Side-chain substitutions in a minibinder against a DJ-1 family protein

The starting design is a 64-residue helical minibinder: MTFEQAMRLLEQFIEEIEQNPGLVDVKKIWLEMTVHMAEQANLSKEELDEVMRVAREIEERRRQ

Its target is a DJ-1 family protein: MAKVYEFLANGFEDIEALAPVDILRRGGVEIQTVSVSGSEYVMSAHGVTLKADVKFEEVKDFEQADLLLLPGGMPGASHLSEHEGLCRLLTAHHAQGKRIGAICAAPFVLGRLGILKGKRATCYPGFEKFLDGATYTQELCTVDGNITTGKGPAAAFIYSFRLLEQLVSREKSEEVKSGMLIPDVIAAHQV

The binder sits mainly on its second helix, laying I29, W30, M33 and M37 across a largely nonpolar target patch that includes M74, F108, F127 and F130. Binder K27 forms a salt bridge with target E82, and the first helix adds contacts through L9 and E16. All structures here are computed, and each effect on binding is a judgment from the modelled interface, not a measurement.

Binder loop residue L23 only grazes target E82. After L23R, is binding more or less avid? Less avid, by prediction. The variant has no reliable placement, so contacts cannot explain why a positive charge near a glutamate fails to help.

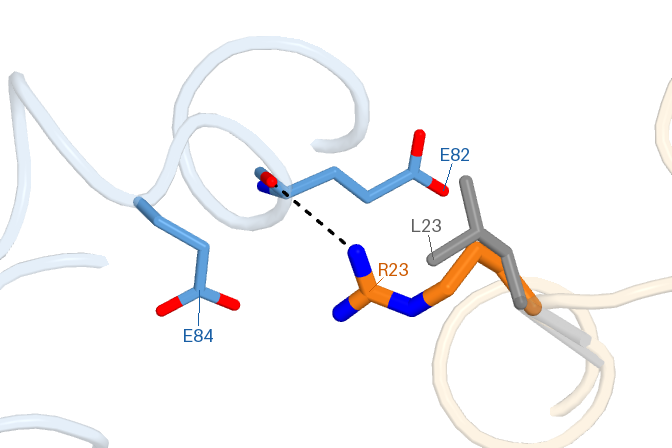
L23R near target E82 and E84, with the old side chain gray, the new one orange and target residues blue. Throughout, dashed lines are the polar contacts of just the one model drawn; only those that persist from model to model count as bonds in the text.

Binder E16 rests against target H79 and hydrogen-bonds to it, but lies near the like charge of target E82. Would you expect E16R to help engagement? No, it is predicted to hinder it. No clear pose emerges; arginine's length may outweigh any benefit of reversing the charge.

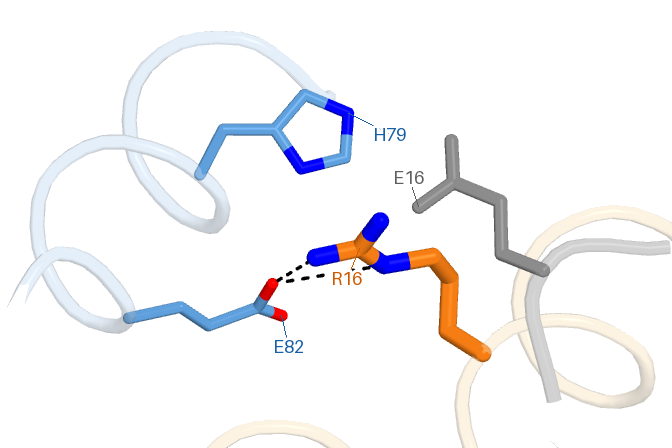
E16R beside target H79 and E82.

Binder L9 leans on target M74. Is L9F positive, negative or null for affinity? Negative, the prediction says. The binder's position becomes uncertain, perhaps because a rigid ring fits here less well than leucine.

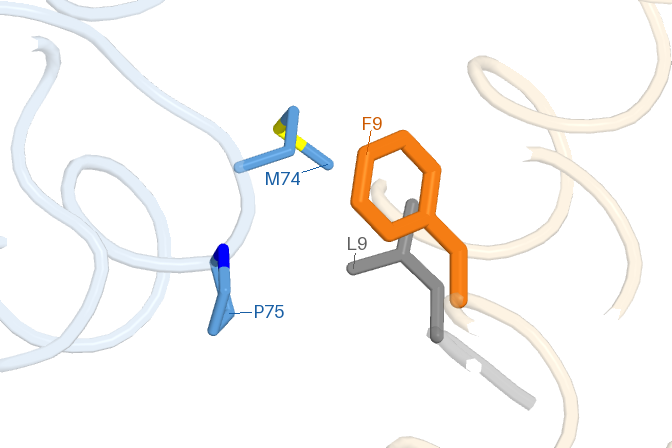
L9F with target M74 and P75.

After L9W, which replaces that same leucine against target M74, does the binder hold more or less avidly? Less avidly, as modelled. Again there is no dependable pose, which is consistent with limited room for aromatic side chains.

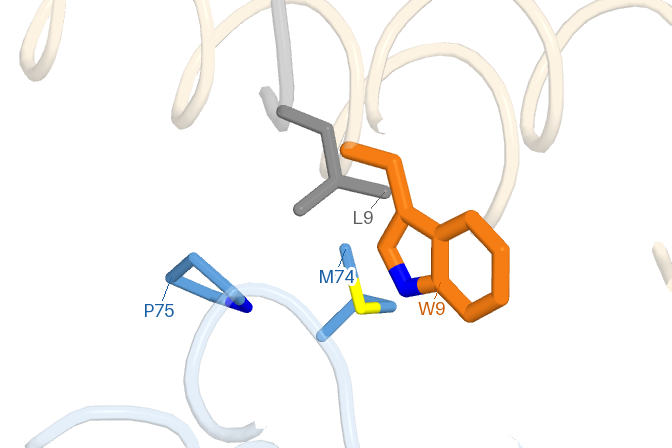
L9W with target M74 and P75.

Would you expect L23H, at the loop leucine that brushes target E82, to help? Yes, it is expected to, and this design becomes the current lead. The histidine settles against E82, plausibly because a compact polar ring suits that acidic edge. Binder D25 gains a salt bridge with target R112 and binder V26 meets target S78, although binder E16 and M33 lose some packing.

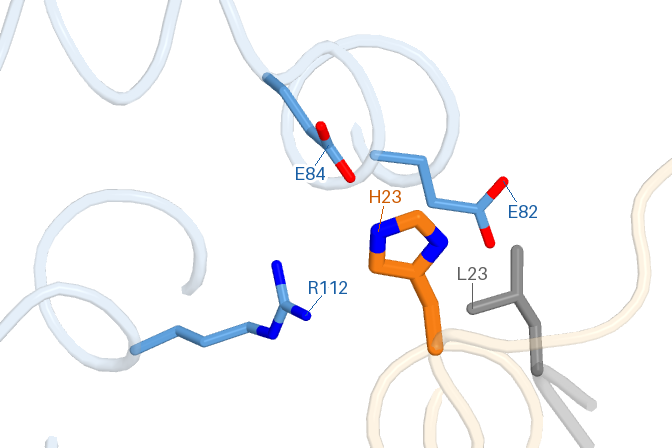
L23H near target E82, E84 and R112, with the old binder laid onto the new pose.

Binder Q12, in the first helix, lies against target P75. How does Q12F rate for affinity? Strongly negative, as computed. The complex cannot be placed with confidence. Aromatic rings often pair well with proline, but this one may be too bulky for the site.

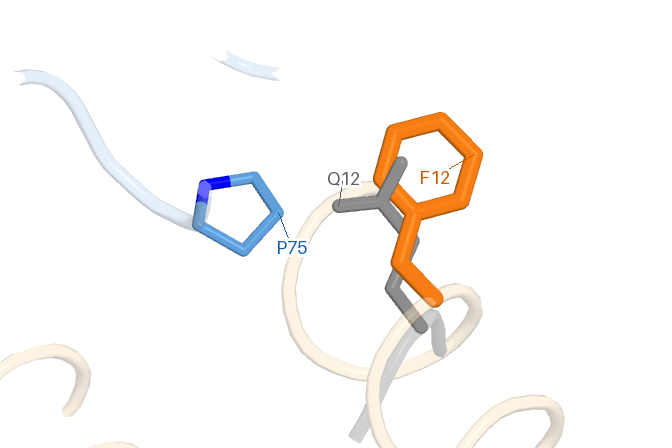
Q12F next to target P75.

Binder H23 now rests on target E82. Does H23Q make binding more or less avid? Far less avid, by prediction, and without a settled pose. Glutamine can also form hydrogen bonds, so histidine's advantage probably involves its ring shape as well as its polarity.

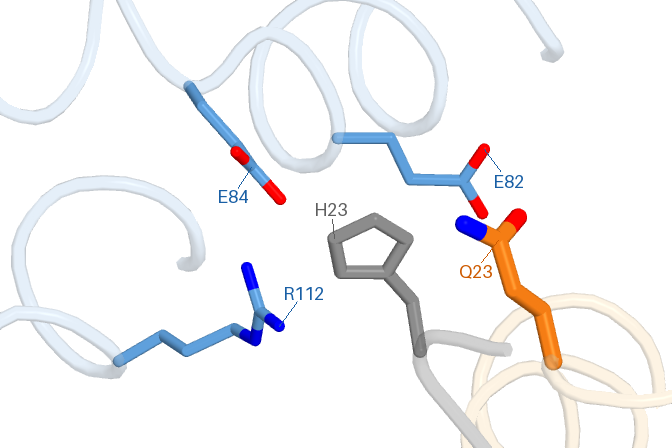
H23Q near target E82, E84 and R112, with the variant laid onto the earlier design's pose.

Binder M33, in the second helix, touches target G126, F127 and F130 in the current lead. Should M33Y help engagement? No, it is expected to hinder it. No trustworthy arrangement results; flexible methionine may fit among the target's rings where a stiff tyrosine cannot.

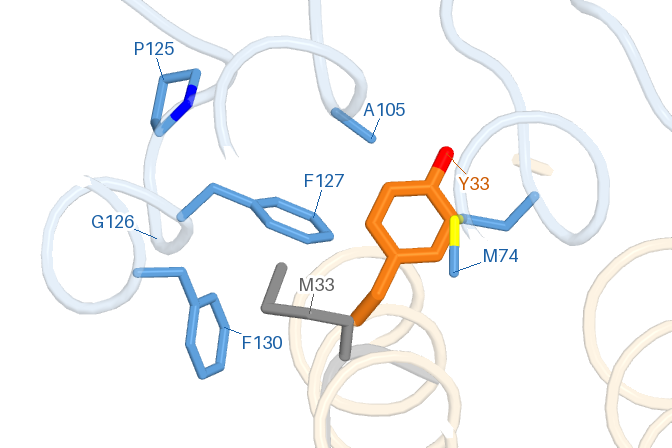
M33Y among target M74, G126, F127 and F130.

Binder E16 no longer packs against target H79 but remains close to the negative charge of target E82. Is E16S positive, negative or null? Positive for predicted affinity, making L23H+E16S the current lead. Serine scarcely reaches E82, while binder H23 gains a hydrogen bond to that residue's backbone. The likely benefit is relief of repulsion without arginine's bulk.

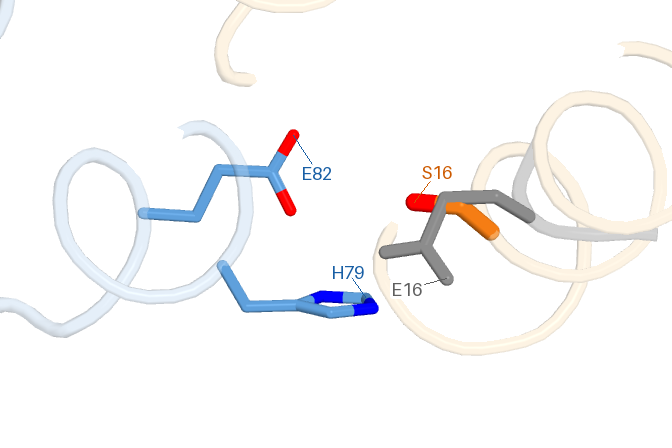
E16S beside target H79 and E82.

Binder E32, in the second helix, forms a salt bridge with target K129 and lies against target F130. After E32I, is binding more or less avid? Much less avid, as modelled. The pose is unresolved, but isoleucine cannot pair with lysine's charge, which may account for the loss.

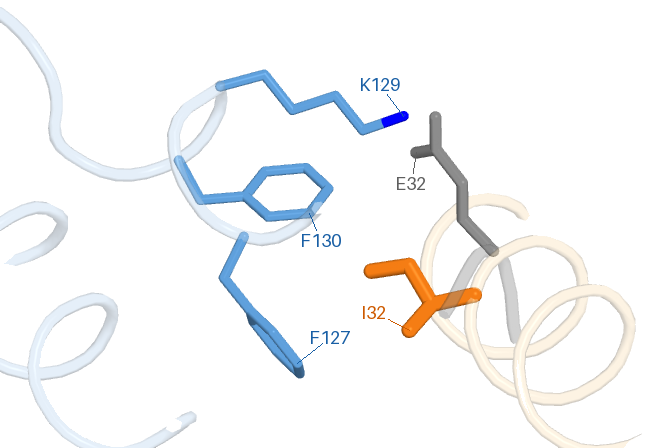
E32I near target F127, K129 and F130, with the variant laid onto the earlier design's pose.

Binder V26, early in the second helix, nestles among target S78, S81, E82, F108 and R112. Would you expect V26N to help? No, weaker engagement is predicted. Asparagine hydrogen-bonds to the side chain and backbone of S81 but gives up valine's other contacts. Here the new bonds apparently fall short of repaying the lost packing.

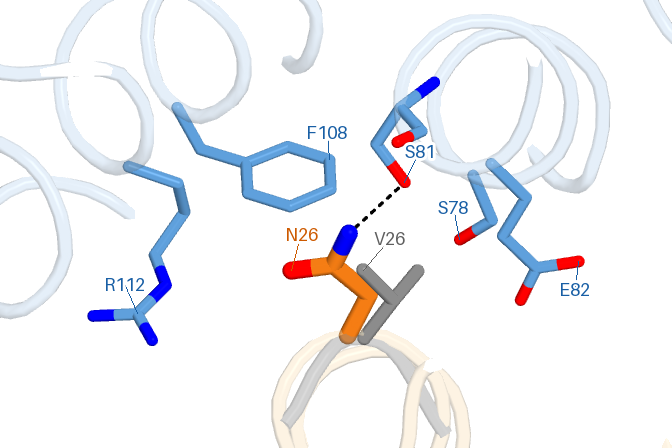
V26N among target S78, S81, E82, F108 and R112.

Binder E39, farther along that helix, has no lasting contact with the target. How does E39K rate? Most likely null for computed affinity, so the current lead stands. Lysine finds no steady partner either, which probably explains the indifference to charge.

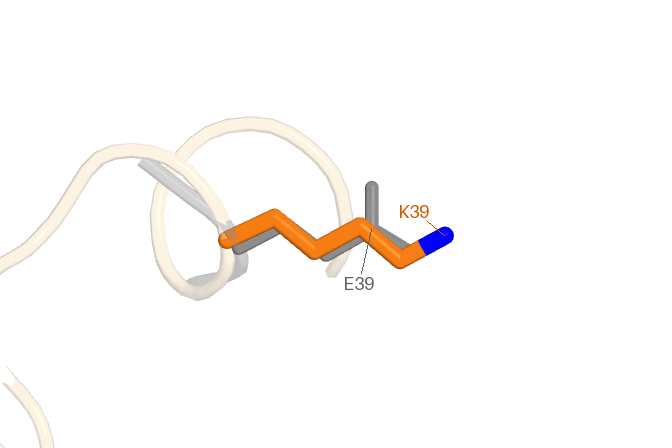
E39K, with no target residue close enough to draw.

Binder H36, also in the second helix, touches only target G126. After H36I, does the binder hold more or less avidly? More avidly, by prediction, and the substitution joins the current lead. Isoleucine keeps G126 and reaches target F127 and F130, while binder M33 regains target M74 and F108. A branched nonpolar side chain seems well matched to this aromatic patch.

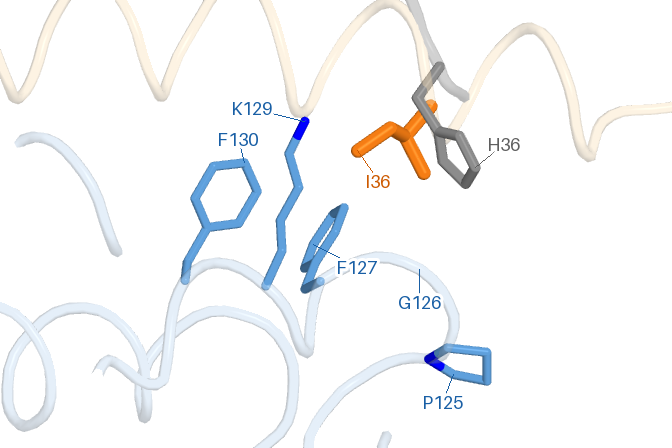
H36I with target G126, F127 and F130.

Binder F13, in the first helix, makes no consistent contact with the target. Would you expect F13L to aid engagement? Yes, a large gain is predicted, and the current lead takes it on. Leucine also stays clear of the target, while packing against target R112 passes from binder I29 to D25. These contacts do not explain so large an effect; a better fit between the binder's own helices is one possibility.

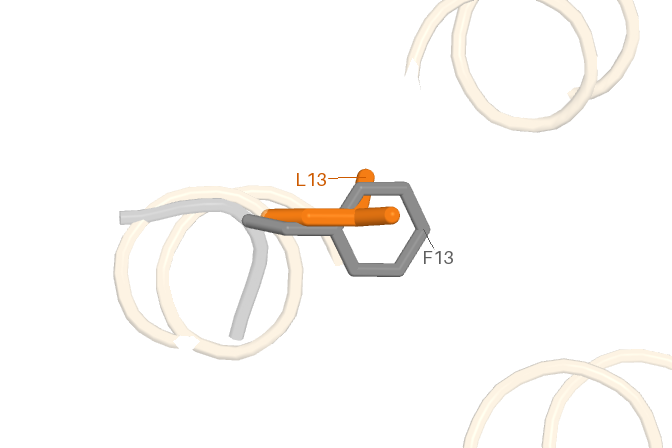
F13L, with no target residue near enough to show.

Binder L9 still rests on target M74. In this setting, is L9F positive, negative or null? Negative for modelled affinity. This time phenylalanine has a defined place against M74, but it adds no new partner, suggesting that leucine's shape simply fits better.

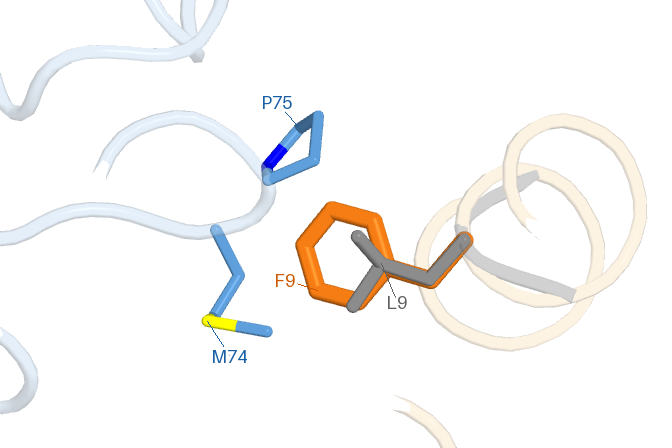
L9F in the later background, beside target M74 and P75.

Binder I36 spans target G126, F127 and F130. Does I36W make binding more or less avid? Less avid, as computed. Tryptophan keeps only G126, binder E32 loses its salt bridge with target K129, and binder M33 leaves target M74 and F108. The large ring probably disturbs its neighbors' fit.

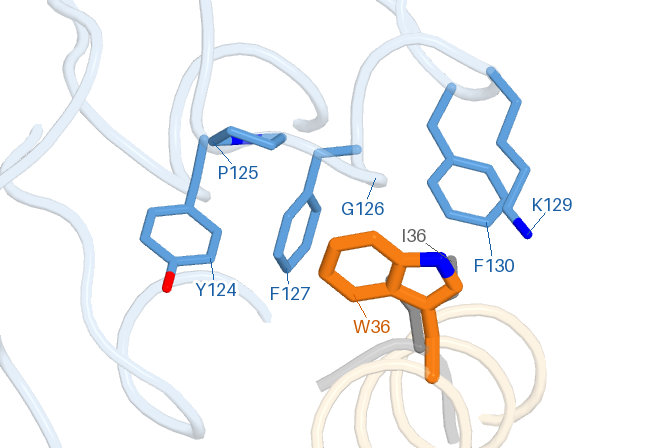
I36W with target G126, F127, K129 and F130.

Binder V26 now contacts target S78, S81, E82 and R112. Should V26N help in this setting? No, predicted engagement is about the same, and valine stays. Asparagine hydrogen-bonds to S81 as before and now also to R112. That extra bond may be why the exchange breaks even here.

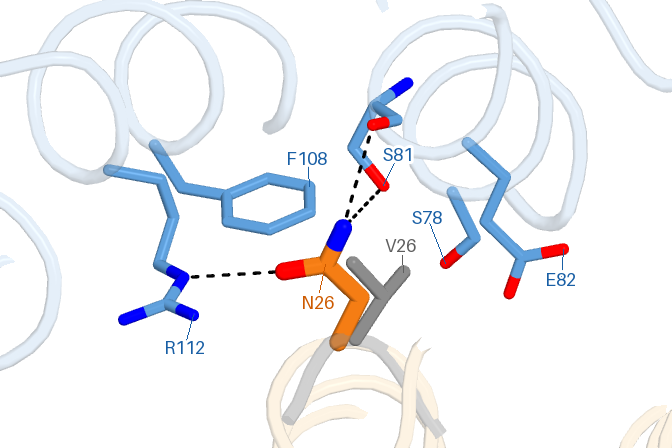
V26N in the later background, among target S78, S81, E82, F108 and R112.

The best design overall is F13L+E16S+L23H+H36I, predicted to bind far better than the start: MTFEQAMRLLEQLIESIEQNPGHVDVKKIWLEMTVIMAEQANLSKEELDEVMRVAREIEERRRQ

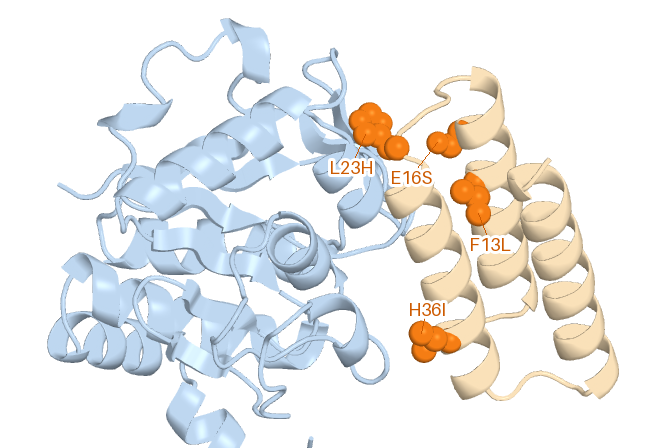
The final complex, with the target pale blue, the binder pale orange and side chains that differ from the start as orange spheres.

What does this target want from a binder? The predictions favor a nonpolar face on the second helix, with binder I29, W30, M33, I36 and M37 covering target M74, P75, F108, F127 and F130. Binder L9 and Q12 support it from the first helix. Apart from W30, that face is aliphatic, and the models prefer leucine at binder position 9, methionine at 33 and isoleucine at 36 to the aromatic alternatives tried. At 26, valine does at least as well as asparagine.

Around that center, the predictions favor polar partners. In the final model, binder N20, H23 and K27 engage target E82, and H23 also bonds to target E84. Binder D25 and E32 pair with target R112 and K129, respectively, and binder Q40 bonds to the backbone of target P125. Small, neutral serine suits binder position 16, and leucine is favored at 13 despite having no steady target contact.

The computed results argue against aromatic bulk at binder positions 9, 12, 33 and 36, glutamate or arginine at 16, arginine or glutamine in place of H23, and trading the charge of E32 for a nonpolar side chain.